The target is an acyl-CoA thioesterase from Chitinimonas, possibly a single domain of the protein. Its site consists mostly of β-strands, with some adjoining loop residues, and offers exposed backbone and hydrophobic side chains among acidic and basic ones. The binder is a nanobody, numbered sequentially along its chain rather than by an antibody scheme. All structures and effects described here are computed, not measured.

Target sequence: MSHTLHKTVCTFHCDAYGHVNNARYLEFLDEARQSLTDLAWFGSQGIMVVVSRIDIRYVRPAKLGDTLAIETELIELGERHGVLQQLISRDGKTVAMADVTVACLSASSPRPLQLDGELRTRFEAMRKG

Starting nanobody: QVQLQESGGGLVQAGGSLRLSCAASGRTSYIERMGWYRQAPGKERELVATITEDDILKYADSVRGRFTIARDNAKNTVYLQMNSLNPEDTAVYYCNAVRVRLRTGKTRDYWGQGTQVTVSS

Predicted structure:
Amino acid sequence: MSHTLHKTVCTFHCDAYGHVNNARYLEFLDEARQSLTDLAWFGSQGIMVVVSRIDIRYVRPAKLGDTLAIETELIELGERHGVLQQLISRDGKTVAMADVTVACLSASSPRPLQLDGELRTRFEAMRKG
Amino acid sequence: QVQLQESGGGLVQAGGSLRLSCAASGRTSYIERMGWYRQAPGKERELVATITEDDILKYADSVRGRFTIARDNAKNTVYLQMNSLNPEDTAVYYCNAVRVRLRTGKTRDYWGQGTQVTVSS
Repeated sequence: MSHTLHKTVCTFHCDAYGHVNNARYLEFLDEARQSLTDLAWFGSQGIMVVVSRIDIRYVRPAKLGDTLAIETELIELGERHGVLQQLISRDGKTVAMADVTVACLSASSPRPLQLDGELRTRFEAMRKG
Repeated sequence: QVQLQESGGGLVQAGGSLRLSCAASGRTSYIERMGWYRQAPGKERELVATITEDDILKYADSVRGRFTIARDNAKNTVYLQMNSLNPEDTAVYYCNAVRVRLRTGKTRDYWGQGTQVTVSS
């Protein structure tokens, strides 16, 4: 199963020098994570998938007109959190990389849900290989 | 997990040249650096050369000027060009890749099985 989103850099992503603004990279990562998320199922369960932490490294700038590939995979699954590793690249070269920590919240619970049962199965499906 | 496959080793006369290749496969994203190490019989493994994701190079003093490391990111392959070889370069050469976990700053090393380089006088 492919966990890759492709994105073309447009003018509204860029600063006056034609470089992608650093905050836009976080939006690209979010879009890629949402492409893997069955929002209808989570909504039917009253569950919200939230980000609690992002660790990002900017390696090379992206510019207007670049086509970016955003890859996402699960690299850690704990009792109440998961860690997704996301890579943004252009032509096989790393543009940015991030570890994104996620959790599941329910309106009826004051703390993150345990990732078991169907929740755990859905997170495990995001692993590569 | 990252798998590393070396090739290009062998027997060569002093003054000769060899080119080592190392192909990385598996989870090759987040490789912060790749490089070559070597281990002669009875000695500890030592650094030969490394190259980072952003192309910062490092060489052991004993090989500077004679060896060149290069990387082809599109192929996930590193090369070590070894010129002006002498018998002291005889060793098993190991490819290394270092992956980083950004959340913790922890690194994990991956090693190939090694390729023998033997330099005869």

The starting design meets the target with all three CDR loops. Each trial mutates the reference, meaning the best design so far, and is compared with it. Mutations always refer to the binder.

## Trial 1: Y30F and E32K

For the Y30F/E32K variant, predicted binding deteriorates sharply. In the reference, Y30 of CDR1 lies against target Q85, Q86, L87, M97 and A98 and hydrogen-bonds to the backbone of Q86 and A98, while binder E32 forms a salt bridge with target R57. The variant removes the tyrosine hydroxyl and reverses the charge facing R57. These changes may be too costly together in this background, but the variant cannot be placed reliably on the target, and neither is tested alone. The starting design remains the reference.

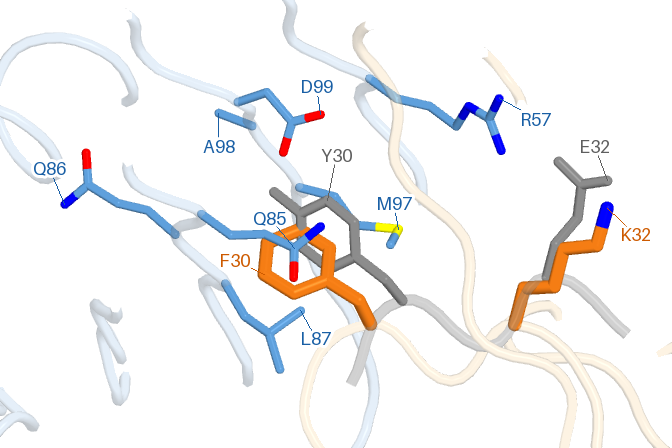
Y30F and E32K near target R57, Q85, L87 and M97, with old side chains in gray, new ones in orange and target residues in blue. Dashes in these pictures mark polar contacts in a single prediction; the text goes by what most predictions agree on, which may be fewer bonds.

## Trial 2: V100A and R101L

If the binder receives V100A and R101L, it is predicted to bind less strongly. In CDR3, V100 only grazes target R57 and Q85, whereas R101 rests on target I75 and pairs with E76. Arginine suits such a spot because its hydrocarbon stem can cover a nonpolar neighbour while its tip reaches an acid. Leucine offers only the nonpolar part, a plausible cause of the decline, although no dependable complex emerges to show it. Both mutations are dropped.

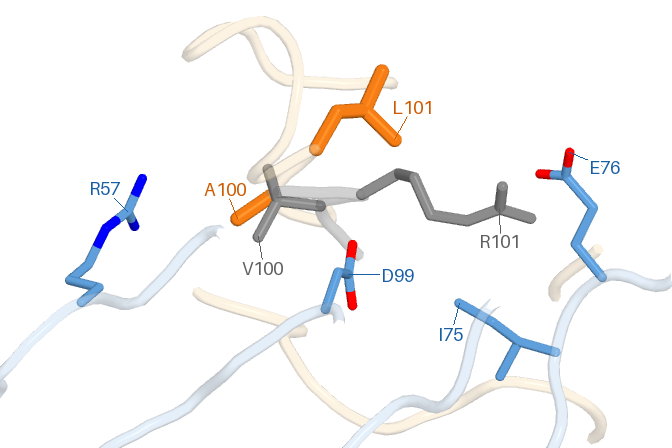
V100A and R101L near target R57, I75, E76 and D99.

## Trial 3: Y30L and E32L

With Y30L and E32L, the binder appears in the prediction to bind far less tightly. Leucine at 30 lacks the broad ring that covers the target around L87 and M97, and leucine at 32 cannot pair with target R57. Lost shape complementarity may matter here, but the binding geometry is uncertain and the two effects cannot be separated. The reference stands.

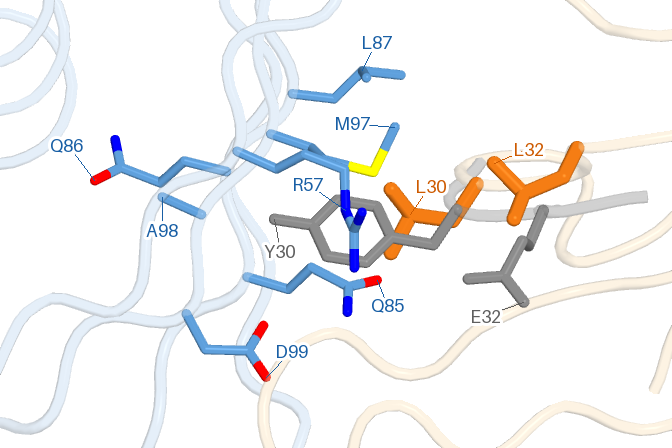
Y30L and E32L beside target R57, Q85, L87 and M97.

## Trial 4: R99H and L102H

For the R99H/L102H variant, binding is expected to deteriorate greatly. Binder R99 hydrogen-bonds to target Q85. Binder L102 nestles among target D55, R57, M97, A98 and D99, with a backbone hydrogen bond to D99. Histidine has less reach than arginine and is flatter and more polar than leucine, so it may suit neither place. No convincing arrangement is found, and neither mutation is kept.

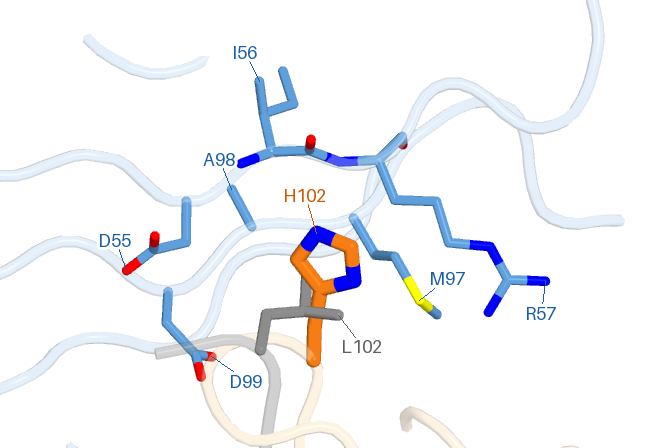
L102H among target D55, I56, R57, M97, A98 and D99.

## Trial 5: E32K, E53D and L102V

If E32K, E53D and L102V are introduced, the binder is predicted to bind less strongly. E53 in CDR2 holds target R60 through a salt bridge and a backbone hydrogen bond, and both touches and hydrogen-bonds to target T94. The variant shortens this acid, trims the side chain at 102 and removes the acid facing target R57. With three contact points altered and no trustworthy model of the complex, the cause remains open. The reference is unchanged.

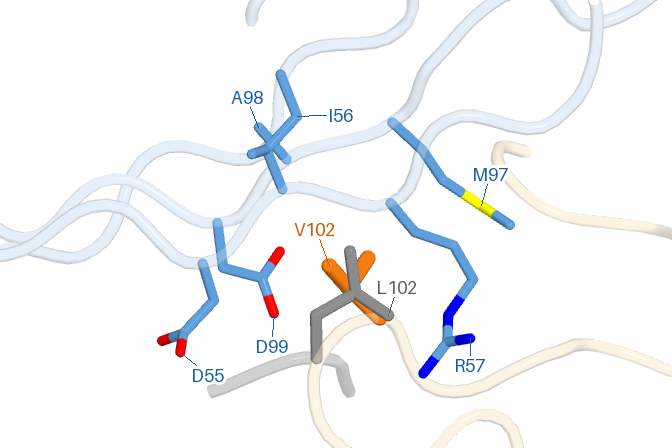
L102V beside target D55, R57, M97 and D99.

## Trial 6: E53W and L102V

With E53W and L102V, modelled binding appears much weaker. Tryptophan replaces the acid between target R60 and T94 with a large, uncharged ring system, which may fit poorly at this polar spot. That is an inference, since L102V comes with it and the variant finds no well-defined position on the target. It is set aside.

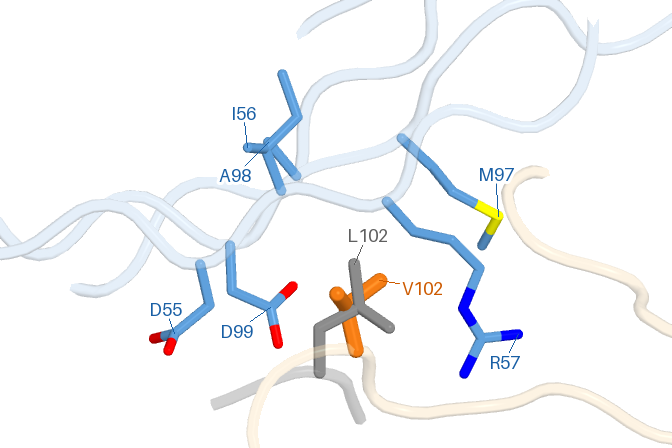
L102V with target I56, R57, M97 and A98 nearby.

## Trial 7: R27Y and R103Y

For the R27Y/R103Y variant, computed binding deteriorates. R27 in CDR1 forms a salt bridge with target E73. R103 in CDR3 leans on target V83 and D99, hydrogen-bonding to T101 and, through its backbone, to D99. Tyrosines remove positive charge near target acids and put rigid rings in place of flexible chains. Either could hurt, though the complex is too uncertain to tell. Both arginines stay.

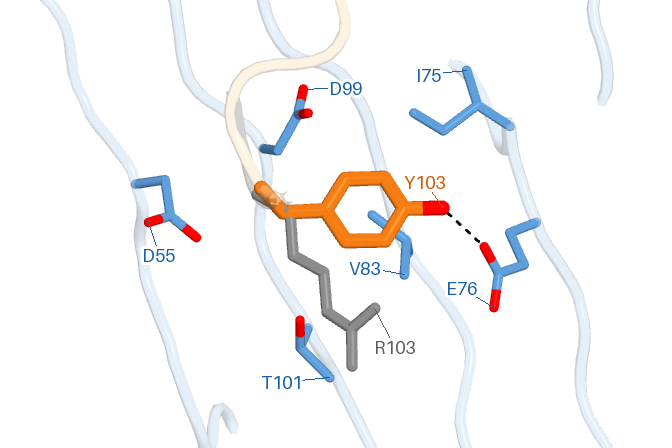
R103Y near target D55, V83, D99 and T101.

## Trial 8: E53D, D54A and L102V

If the binder carries E53D, D54A and L102V, it is expected to bind less strongly. Binder D54 only brushes target R60, so alanine there sacrifices little direct contact, while the other mutations shorten side chains that do engage the target. No reliable placement is obtained, and the old contacts alone do not explain the result. The starting design is still the reference.

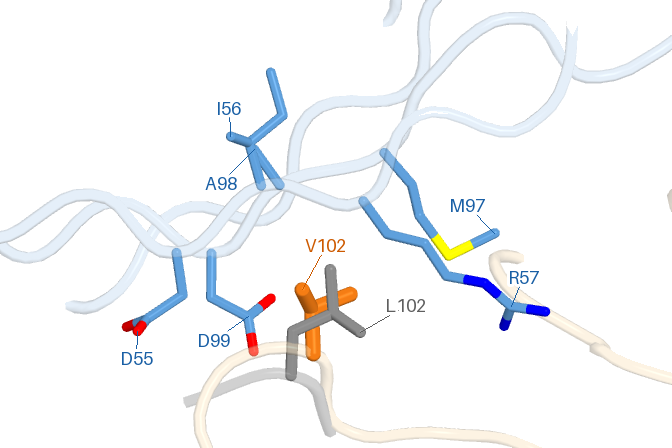
L102V in the neighbourhood of target D55, I56, M97 and D99.

## Trial 9: Y30F and D54A

With Y30F and D54A, the binder appears in the prediction to bind more tightly. F30 covers the same target residues as the tyrosine, without its hydrogen bonds to the target backbone. This suggests that the ring matters more than the hydroxyl, and that Y30F alone is unlikely to account for trial 1.

Binder A54 makes only glancing contact with target V59 and R60. Meanwhile, the salt bridge to R60 passes from binder E53 to binder D55. Removing the middle of three consecutive acids may let CDR2 settle differently, but neither mutation can claim the gain alone. Both enter the new reference.

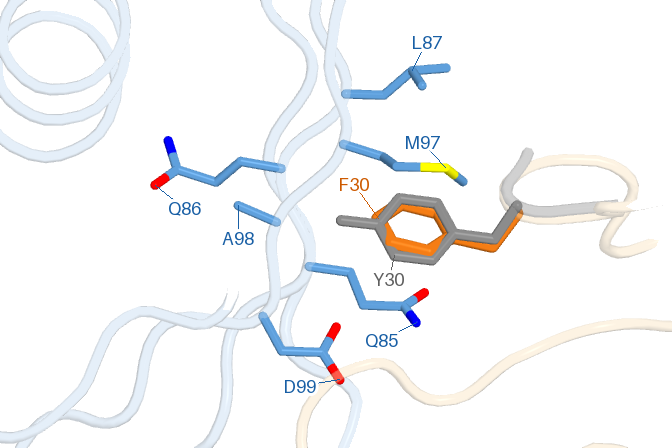
Y30F against target Q85, Q86, L87, M97 and A98.

## Trial 10: E53D, V100E and L102V

For the E53D/V100E/L102V variant, predicted binding improves. Binder D53 keeps the backbone hydrogen bond to target R60, rests against T94 instead of hydrogen-bonding to it, and gains a salt bridge with R57. Binder E100 makes a backbone hydrogen bond to target Q85, which valine scarcely reached. V102 gives up contact with target R57 but preserves the rest of leucine's packing and the backbone bond to D99.

Other contacts shift too. Binder S29 gains a hydrogen bond to target E71, and F30 leaves target A98 while reaching E71 and E73. Binder R103 loses its packing against target D99 and its bond to T101.

This design differs from the trial 8 variant only by Y30F and V100E, so one or both evidently make the shorter side chains at 53 and 102 workable. It becomes the reference.

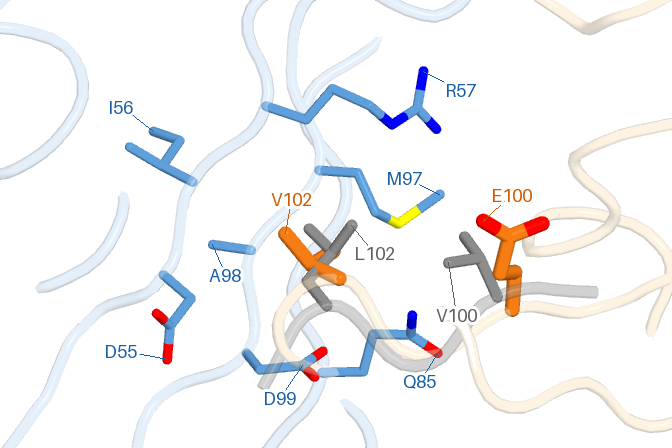
L102V and V100E near target D55, I56, R57, Q85, M97 and D99.

## Trial 11: R101L and V102N

If R101L and V102N are applied, the binder is predicted to bind far less strongly. In the current reference, R101 touches target I75 and forms salt bridges with both E76 and D99, which leucine cannot make. Asparagine puts a polar amide where valine meets target I56, M97 and A98. Both changes plausibly cost something, though no credible complex is available to apportion the loss. Neither is retained.

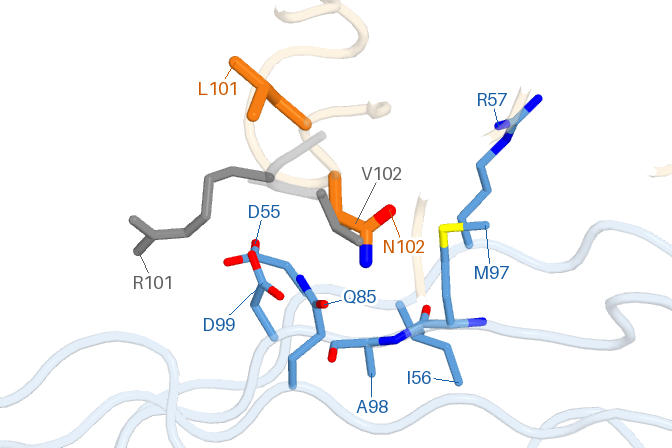
V102N and R101L near target D55, I56, M97, A98 and D99.

## Trial 12: R27H, R99H and R103N

With R27H, R99H and R103N, modelled binding appears less tight. H27 still touches target K128 but loses a hydrogen bond to its backbone, and the salt bridge with target E73 becomes a hydrogen bond. H99 makes no lasting contact, whereas R99 paired with target E73 and hydrogen-bonded to Q85. Binder E100 also loses its bond to Q85.

N103 keeps the backbone bond to target D99, packs against target D55 and D99, and removes a positive charge close to target R53. Any relief seems outweighed by the losses around E73 and Q85, so the reference stands.

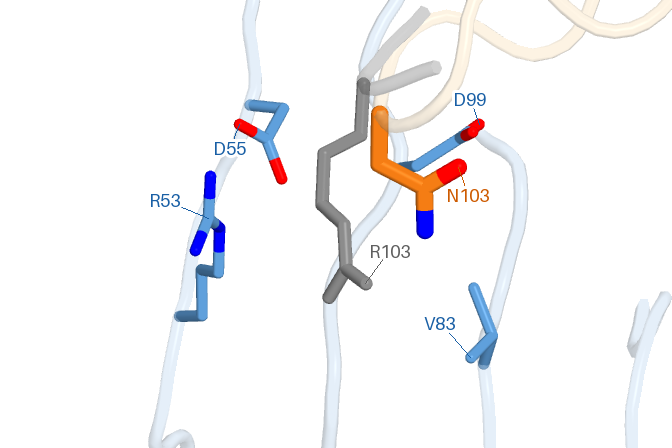
R103N near target R53, D55, V83 and D99.

## Trial 13: I31L and E32K

For the I31L/E32K variant, binding is predicted to improve. Neither isoleucine nor leucine at 31 contacts the target consistently. E32 had paired with target R57 and touched M97, while K32 lies against R57, bringing like charges together. Binder R101 also loses its salt bridge with target D99.

These contacts do not explain the gain. L31 might adjust the shape of CDR1, but that is conjecture. Since E32K also appears in the weaker variants of trials 1 and 5, its effect may depend on its surroundings. Both mutations are carried forward.

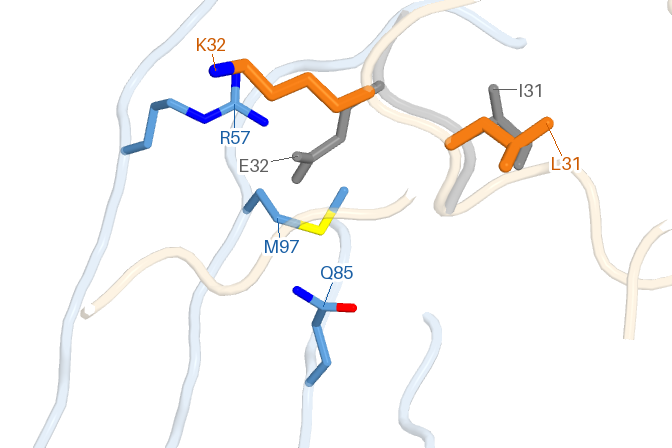
E32K and I31L near target R57, Q85 and M97.

## Trial 14: T52N and K106E

If the binder is given T52N and K106E, it is expected to bind about as strongly. Position 52 in CDR2 and position 106 in CDR3 have no persistent target contact before or after, which probably explains why even a charge reversal makes little difference. The reference is kept.

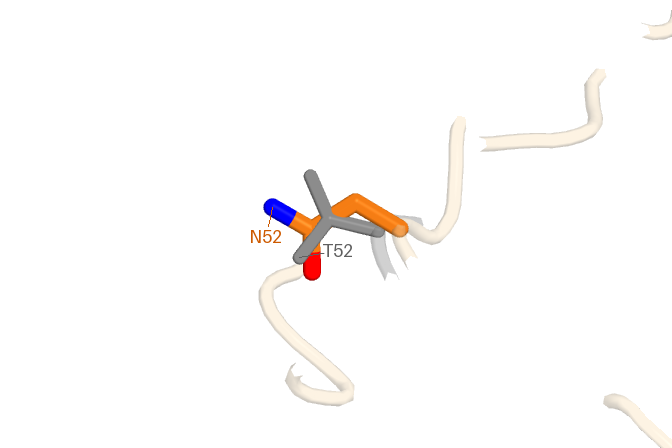
T52N, with no target residue close enough to be drawn.

## Trial 15: S29H and V102M

With S29H and V102M, the binder appears in the prediction to bind much less tightly. H29 keeps the hydrogen bond to target E71 and adds packing against it. M102 retains most of valine's contacts but loses target I56. Binder K32 parts from target R57, and salt bridges form from binder E100 to target R57 and from binder R101 to target D99.

These seemingly favorable changes leave the large decline unexplained. The bulkier side chains may disturb how the loops sit, but neither is isolated. The variant is discarded.

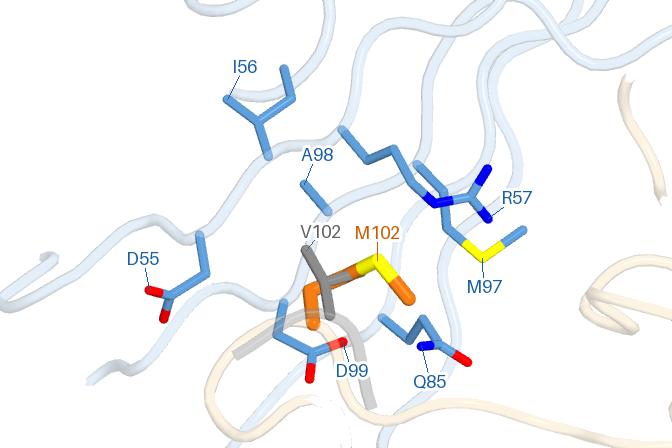
V102M among target D55, I56, R57, M97, A98 and D99.

## Trial 16: D53A, R99Q and V102Y

For the D53A/R99Q/V102Y variant, computed binding deteriorates severely. Alanine at 53 cannot form the salt bridge with target R57, and glutamine at 99 cannot form the one with target E73. Tyrosine is also far larger than the valine lodged by target I56 and M97. Lost charge pairing and crowding are both plausible, though the variant's position on the target is unresolved. The reference stays.

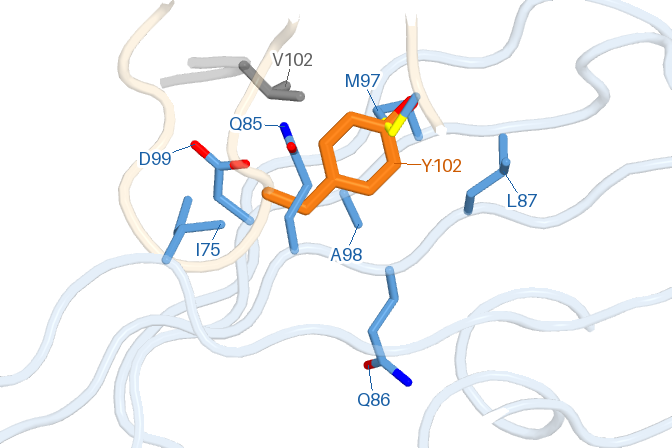
V102Y near target Q85, L87, M97, A98 and D99, with the variant laid onto the earlier design's pose.

## The resulting design

The best design overall comes from trial 13 and carries Y30F, I31L, E32K, E53D, D54A, V100E and L102V. It is predicted to bind far better than the starting nanobody, with moderate confidence in the modelled interface.

Final sequence: QVQLQESGGGLVQAGGSLRLSCAASGRTSFLKRMGWYRQAPGKERELVATITDADILKYADSVRGRFTIARDNAKNTVYLQMNSLNPEDTAVYYCNAVRERVRTGKTRDYWGQGTQVTVSS

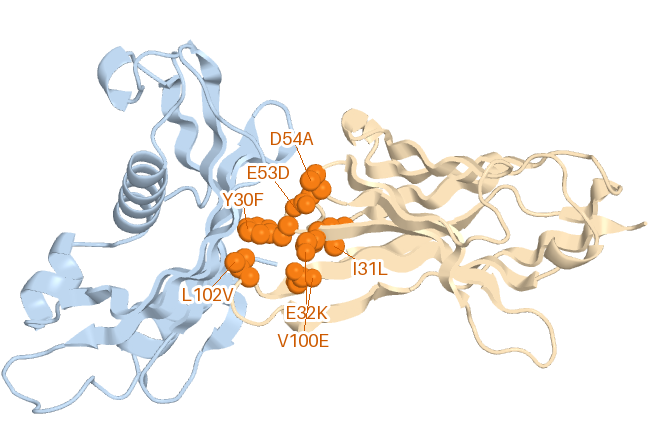
The whole final complex, with the target in pale blue, the binder in pale orange and the side chains that differ from the start as orange spheres.

## What this target wants

The predictions favor an aromatic ring at binder position 30, spread over target Q85, Q86, L87 and M97, with no need for a hydroxyl. At 102 they favor a branched aliphatic side chain, valine or leucine, beside target I56, M97 and A98. Backbone hydrogen bonds from binder 102 and 103 to target D99, and from binder E100 to target Q85, secure CDR3.

Around this core, the favored design presents R27 and R99 to target E73, R101 to target I75 and E76, and a small hydrogen-bonding S29 to target E71. Its CDR2 acids, D53 and D55, face target R57 and R60 respectively. Position 32 is less clear, since lysine is accepted beside target R57 only in the later background, together with L31.

The predictions discourage polar, aromatic or long side chains at 102, loss of the ring at 30 or the acid at 53, and replacement of the interface arginines. Each lesson rests on combined mutations, and several substitutions appear in both weaker and stronger variants, so each is best judged alongside its neighbours.